# Fitting a minibinder to a Pelagibacterium NUDIX hydrolase

The starting design is a 71-residue minibinder that rests its second and third helices against a helix and neighbouring loops of a NUDIX hydrolase from Pelagibacterium. Every structure and binding outcome here is computed, and none is measured.

Target: MKPDACSIALFHNLSVFIIQRRYEPFRGLWTLPGGRIEAGESPSECVTRELFEETGFLIEMPRHVLTETIGKGDKRFKLAVFAAIHPFRAPLPSDEIMAWDWTEPDHFAGLETTPNLGKIVRACAAHLEMYDGDL

Starting binder: MEEKKEAIEELADIASAALKKINDEDDFPELLQKVLERLRKIGADREEVRIVWKALMAIKKEKKARREREQ

Structure prediction before any mutation:
């Protein structure tokens, strides 16, 4: 399967790093950092590059968790989702980021998010074995 | 602008030299964060940031390869 785009859930304890998009697609919605994969770029290289470009954060070994088809019909694209642990830190945000936060997924209900954000983030957390659900 | 491009090139050269001197890979993130901060202040756009990123990653990759050859 060849994904079209990538994103990453960065965790510090129970919190995940999210951004509010300034531009389309999903303008104004909260989501994971990421972007489209360039020609000749692996999904892992893409997510590492996009994260740095958007936030200044560095990761070396993101773990691929799942790939999900987003949208319908001719506008469908495949999104590879990665996860990693990262120190709690403020980003150096690019102009593409309207706002950012480190927050617990339980707080997503109060936010306007991209579809399935909570489901995706919980899958990422389970994949990293960060939490076993008793919390 | 010509002055912006010259400032970015100078920063890239300085950062490359500094990166080559790092012995502890734990120091890479701090260096790269400082480079990004400076690029933002210069007004570098996303493509310009990407170019500098790629240059620095090439150096990091070469340092790793050299270390592995030396075991």
């Amino acid at each position: 399967m060849k994904p079209d785009a990538c994103s990453i859930a960065l965790f510090h304890n129970l919190s995940v790093f999210i951004i509010q998009r300034r531009y389309e697609p999903f303008r104004g919605l909260w989501t994971l950092p990421g972007g489209r994969i360039e020609a000749g770029e692996s999904p892992s290289e893409c997510v590492t590059r996009e994260l740095f470009e958007e936030t200044g954060f560095l990761i070396e070994m993101p773990r691929h968790v799942l790939t999900e088809t987003i949208g319908k019909g001719d506008k469908r694209f495949k999104l590879a989702v990665f996860a990693a642990i990262h120190p709690f830190r403020a980003p150096l945000p690019s102009d593409e980021i309207m706002a950012w936060d480190w927050t617990e997924p339980d707080h997503f209900a109060g936010l306007e998010t991209t579809p399935n954000l909570g489901k995706i983030v919980r899958a990422c957390a389970a994949h990293l074995e960060m939490y076993d659900g008793d919390l | 602008m010509e002055e912006k491009k010259e400032a970015i090139e100078e920063l890239a050269d300085i950062a490359s030299a500094a990166l080559k001197k790092i012995n502890d890979e734990d120091d890479f993130p701090e260096l790269l964060q400082k480079v990004l901060e400076r690029l933002r202040k210069i007004g570098a756009d996303r493509e310009e940031v990407r170019i500098v990123w790629k240059a620095l990653m090439a150096i990091k990759k070469e340092k790793k390869a050299r270390r592995e050859r030396e075991q």

In the middle, binder L32, L36 and W53 gather around target F52 and L58. Binder Q33 and R40 hydrogen-bond to the target's backbone, while binder R46 and R50 form salt bridges with its glutamates.

Edits always name binder residues. Each design is compared with the template, the best design so far, which changes only when a design beats it.

## The hydrophobic centre and its charged border

Briefly: what does L32→N + L36→Q + R40→K + R46→G do to predicted binding?

Result: It impairs it.

No reliable bound arrangement emerges. In the template, both helix 2 leucines lie against target F52, R40 bonds to the backbone of target E53 and L92, and R46 on helix 3 pairs with target E50, E53 and E96. Polar amides probably suit the aromatic surface poorly, and glycine cannot form salt bridges, but these effects cannot be separated.

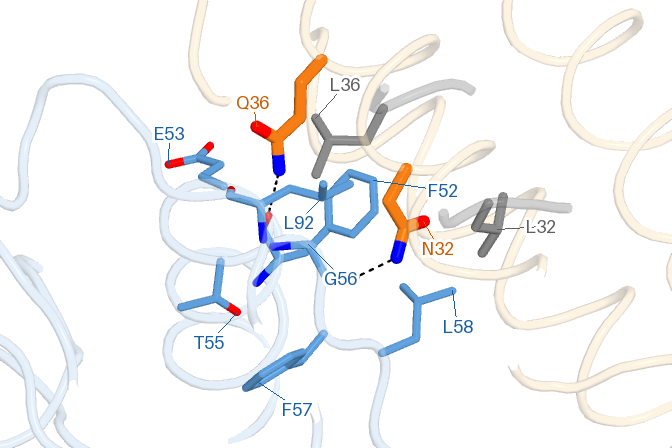
L36→Q and L32→N near target F52, L58 and L92, with old side chains gray, new ones orange and target residues blue, as in all close-ups. Each close-up shows one of several predicted models, with close polar atoms joined by dashes; the discussion ignores those that don't recur across predictions.

Is P29→A + L32→I + R50→Y + W53→Y predicted to be affinity-enhancing, affinity-reducing or affinity-neutral?

Result: Affinity-reducing.

The complex is again uncertain. Binder P29 and L32 originally touch target L58, and W53 on helix 3 covers target T48, R49, F52 and L58. Nearby, binder R50 pairs with target E38 and E53. Tyrosine cannot replace that positive charge, which is one possible cause among several.

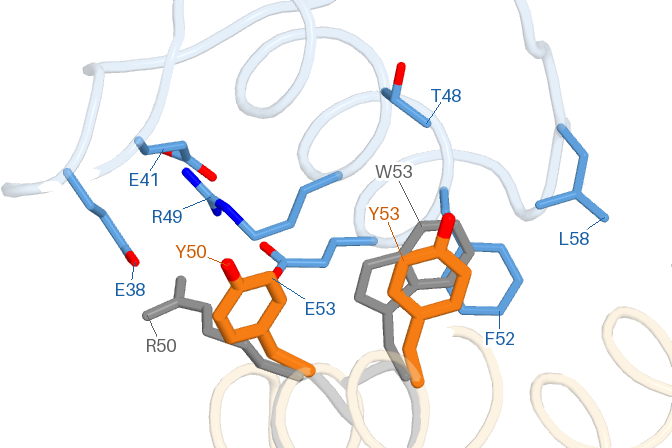
R50→Y and W53→Y near target E38, R49, F52 and E53, with the variant laid onto the template's pose.

I need a binder at least as good as the template. Is F28→Q + R46→K + V49→A + R50→F expected to clear that bar?

Result: No, it falls short.

No trustworthy placement is found. Binder F28 and V49 only graze target L58 and F52, respectively, so the helix 3 arginines are likelier suspects. Lysine keeps the charge with fewer hydrogen-bond donors, and phenylalanine discards it.

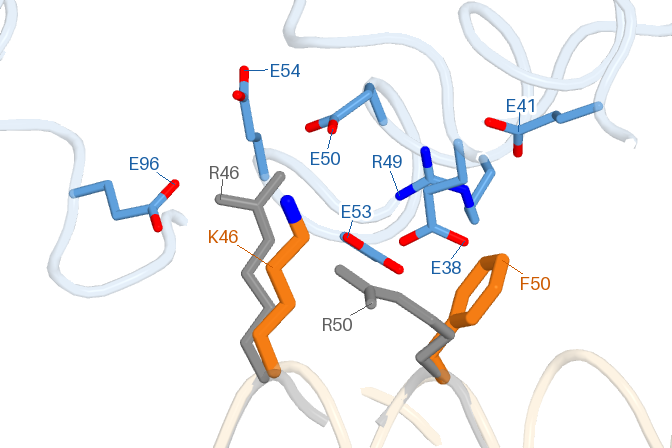
R46→K and R50→F near target E38, E50, E53 and E96, with the variant laid onto the template's pose.

## Helix 2 and the target's loops

How does Q33→Y affect predicted binding?

Result: It improves it greatly.

The glutamine on helix 2 bonds to the backbone of target G56 and touches L92. Tyrosine lies against target G56, F57, R89 and L92 and bonds to the backbone of A90. Its broad ring and polar tip seem well suited to the space between these loops. Binder E30 also gains a salt bridge with target R89, and binder L36 reaches G56. This design becomes the template.

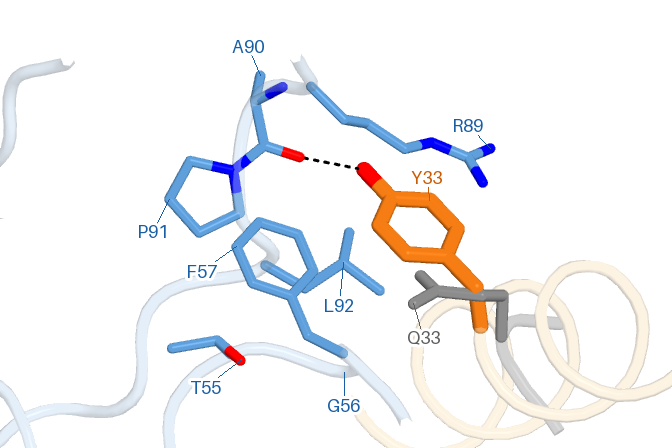
Q33→Y among target G56, F57, R89, A90 and L92.

Which category does the prediction give F28→A + E30→Q + L36→I + R40→L: enhancing, reducing or neutral?

Result: Strongly affinity-reducing.

The binder sits differently. Glutamine at 30 loses the salt bridge to target R89, isoleucine at 36 meets target L58 instead of F52, G56 and L92, and alanine at 28 only brushes target E45. Leucine at 40 rests on target F52 but cannot supply arginine's hydrogen bonds. Losing these polar anchors on helix 2 may permit the shift.

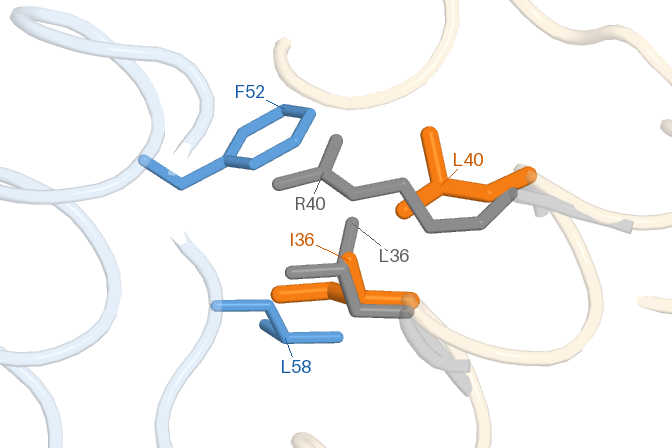
R40→L and L36→I near target F52 and L58, with the old binder laid onto the new pose.

Is L36→V + E37→Q + R46→Y + V49→P expected to at least match the template?

Result: No, it falls far short.

The binder has no convincing placement. In the template, L36 and E37 both touch target L92, and R46 pairs with the target's glutamates. Tyrosine removes that charge, while proline at 49, previously a marginal contact, may distort helix 3.

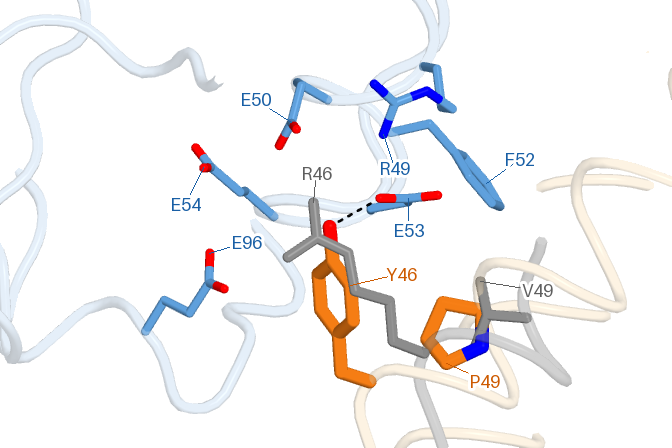
R46→Y and V49→P near target E50, F52, E53 and E96.

Briefly: Y33→A and predicted binding?

Result: It impairs it severely.

This edit alone leaves the complex uncertain. A methyl group can neither span target F57, R89 and L92 nor bond to the backbone of A90, which points to the tyrosine as an anchor for helix 2.

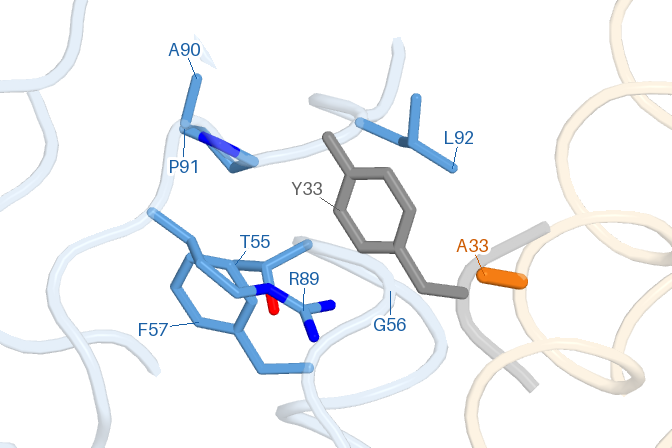
Y33→A beside target F57, R89, A90 and L92.

How would you categorise the predicted effect of E30→H + L32→Y + E37→D + R46→Q on affinity?

Result: Strongly affinity-reducing.

The binder settles in another position. Residues 30 and 37 leave target R89 and L92 and find no lasting partners. Tyrosine at 32 meets target R49 and E53 instead of F52 and L58, while glutamine at 46 trades salt bridges for contact with target L92. The new contacts apparently fail to make up for the old.

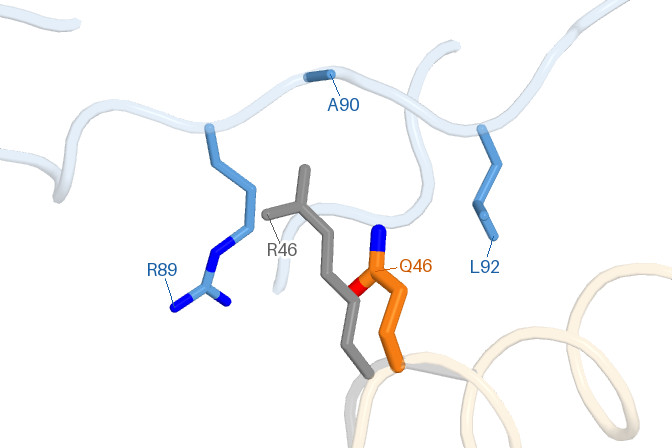
R46→Q near target R89, A90 and L92, with the old binder laid onto the new pose.

Does L32→M + L36→A + E37→A reach the template's standard in the prediction?

Result: Yes, and it surpasses it.

Along helix 2, M32 and A36 keep target F52 while giving up the leucines' other contacts, and A37 still touches target L92. Binder Y33 loses target G56, but binder F28 settles against target L58 and E60, and binder R40 against L92. Flexible methionine and small, helix-friendly alanines may let the helix seat better, though no edit can be credited alone. This is the new template.

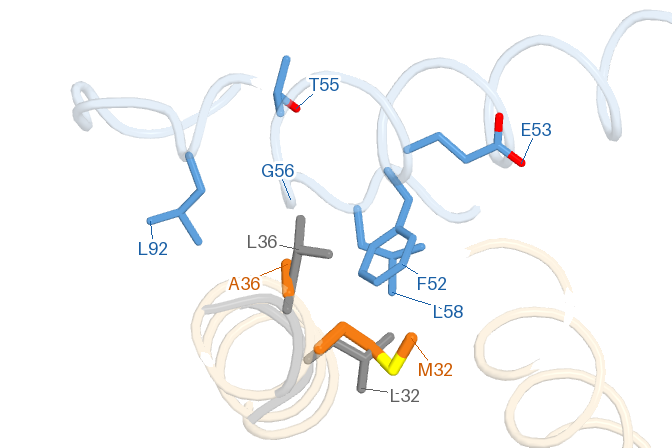
L36→A and L32→M near target F52, L58 and L92.

What does Y33→A + V35→M + R40→K + R50→K do to predicted binding?

Result: It impairs it severely.

No dependable complex appears. Removing binder Y33 is damaging by itself on the previous template, so it may suffice here. That obscures whether lysines can stand in for the arginines, or whether methionine fits at 35, where valine skims target F52.

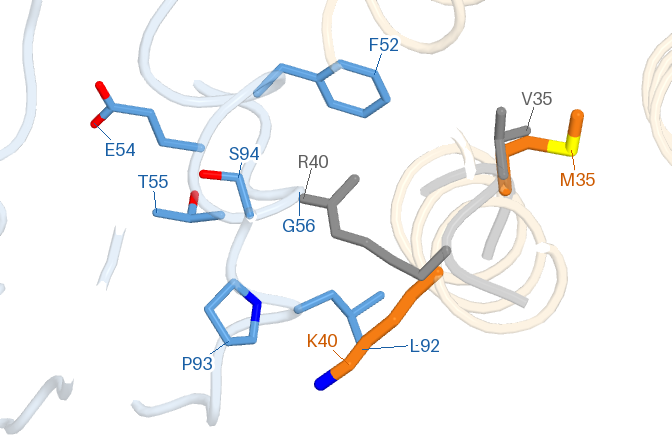
R40→K and V35→M near target F52, L92, P93 and S94.

## The rim and the polar contacts

Is F28→A computed to be affinity-enhancing, affinity-reducing or affinity-neutral?

Result: About affinity-neutral.

The ring on helix 2 rests against target L58 and E60, which alanine hardly reaches. Binder M57 picks up contact with L58, perhaps compensating. A visible contact can evidently be dispensable. The template keeps F28.

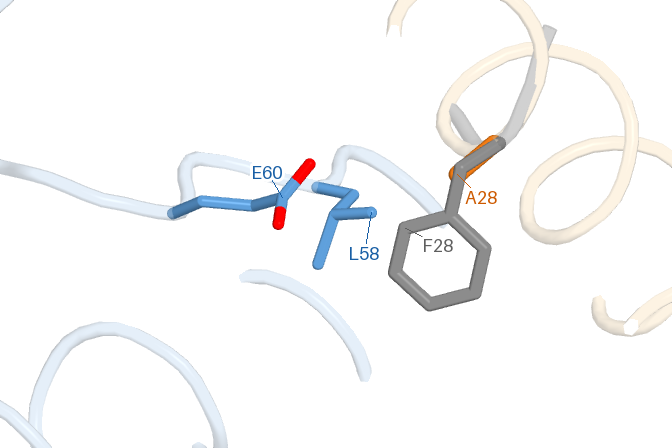
F28→A beside target L58 and E60.

I want nothing weaker than the template. Is E25→R + Y33→L + R40→Q + K60→G predicted to qualify?

Result: No, it falls far short.

The placement becomes unreliable. Arginine at 25 would remove a like-charge pairing with target E60, but glycine at binder position 60 sacrifices a salt bridge to that same residue. Probably more important, leucine lacks the ring and hydroxyl of binder Y33, and glutamine lacks the reach and charge of binder R40.

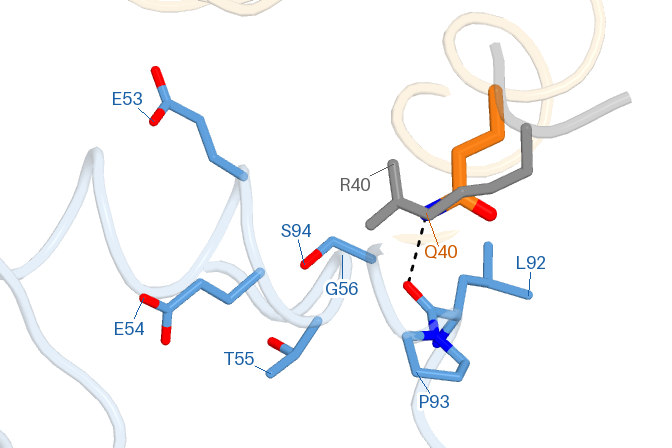
R40→Q near target E53, L92, P93 and S94.

Briefly: how does predicted binding respond to Y33→E + R40→I + V49→W?

Result: It is severely impaired.

The model cannot place the binder with assurance. Glutamate gives up the ring between the target's loops, and isoleucine cannot reproduce arginine's bonds to the backbone of target E53, L92 and P93. On helix 3, tryptophan may crowd the spot where valine meets target F52 and E53.

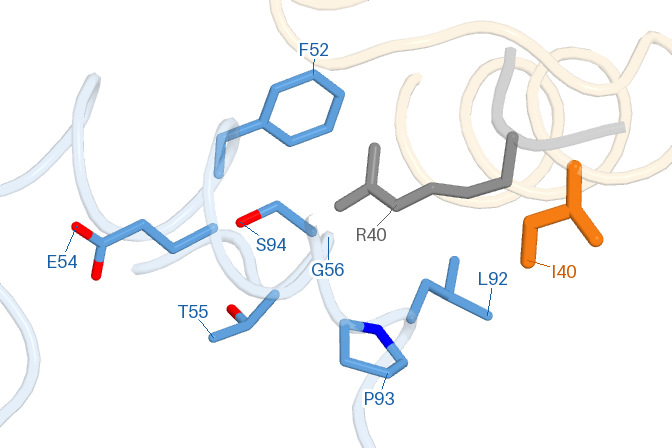
R40→I near target F52, L92, P93 and S94.

Where does the prediction put E30→S + A37→M + R50→A: enhancing, reducing or neutral?

Result: Strongly affinity-reducing.

The complex is uncertain even with binder Y33 and R40 intact. Serine drops the salt bridge to target R89, and alanine drops those to target E38 and E53. Methionine also adds bulk beside target L92. The lost charge pairs are a plausible but unproven cause.

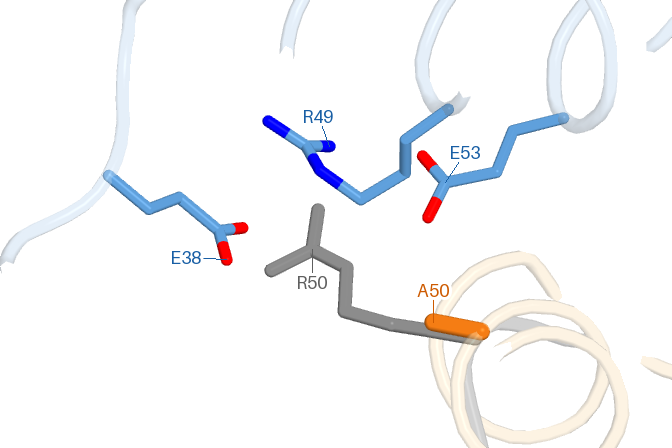
R50→A near target E38, R49 and E53.

Is K60→R expected to be at least as good as the template?

Result: Yes, it roughly matches it.

Lysine and arginine at this helix 3 position both form a salt bridge with target E60, so either positive side chain seems to serve. The template keeps K60.

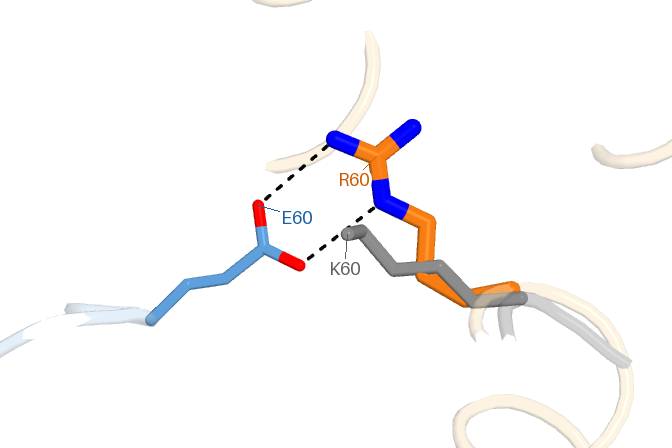
K60→R beside target E60.

What does E25→Q + P29→A + W53→Y + I59→V mean for predicted binding?

Result: It improves it.

On helix 2, Q25 replaces a like-charge pairing with a hydrogen bond to target E60, while A29 only grazes target L58. On helix 3, Y53 retains tryptophan's contacts with target T48, R49 and F52, and position 59 has no steady partner before or after. Relieved repulsion is a plausible explanation, though it is not isolated. P29→A and W53→Y also occur in the second design, so their effect may depend on the edits around them. This design becomes the template.

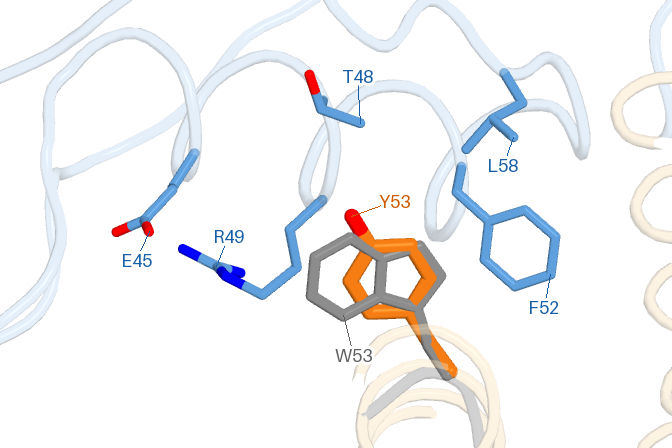
W53→Y near target T48, R49 and F52.

## The whole interface

This last template is the best design overall, with a confidently modelled interface and far better predicted binding than the start. It carries E25→Q + P29→A + L32→M + Q33→Y + L36→A + E37→A + W53→Y + I59→V.

Final binder: MEEKKEAIEELADIASAALKKINDQDDFAELMYKVAARLRKIGADREEVRIVYKALMAVKKEKKARREREQ

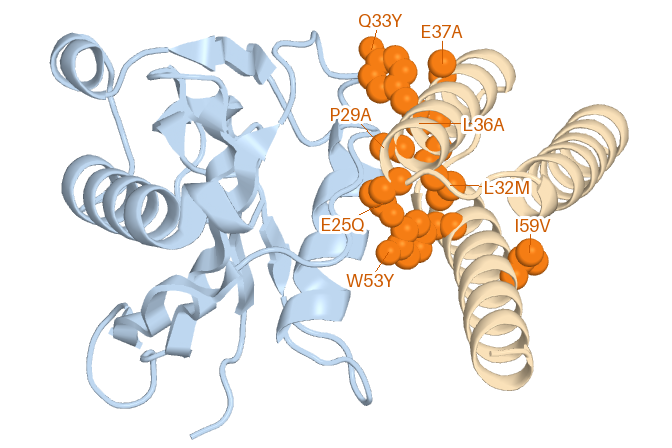
The final complex, with the target pale blue, the binder pale orange and side chains that differ from the start as orange spheres.

Most clearly, the predictions favor tyrosine at binder position 33, lying against target F57, R89 and L92 and bonding to the backbone of A90. Around target F52, they favor methionine at 32, alanine at 36, valine at 49 and an aromatic ring at 53, with alanine at 37 beside target L92.

They also favor keeping binder R40 for the target's backbone, binder R46 and R50 for its glutamates, and binder E30 for target R89. Every design that changes one of these fares worse, although always with other edits present. Near target E60, the favored pairing is neutral glutamine at binder position 25 with lysine or arginine at 60, while the ring at 28 appears optional.

The predictions argue against shrinking binder Y33 or stripping away those charged anchors. More tentatively, they discourage polar amides at binder positions 32 and 36, and proline or a bulky ring at 49.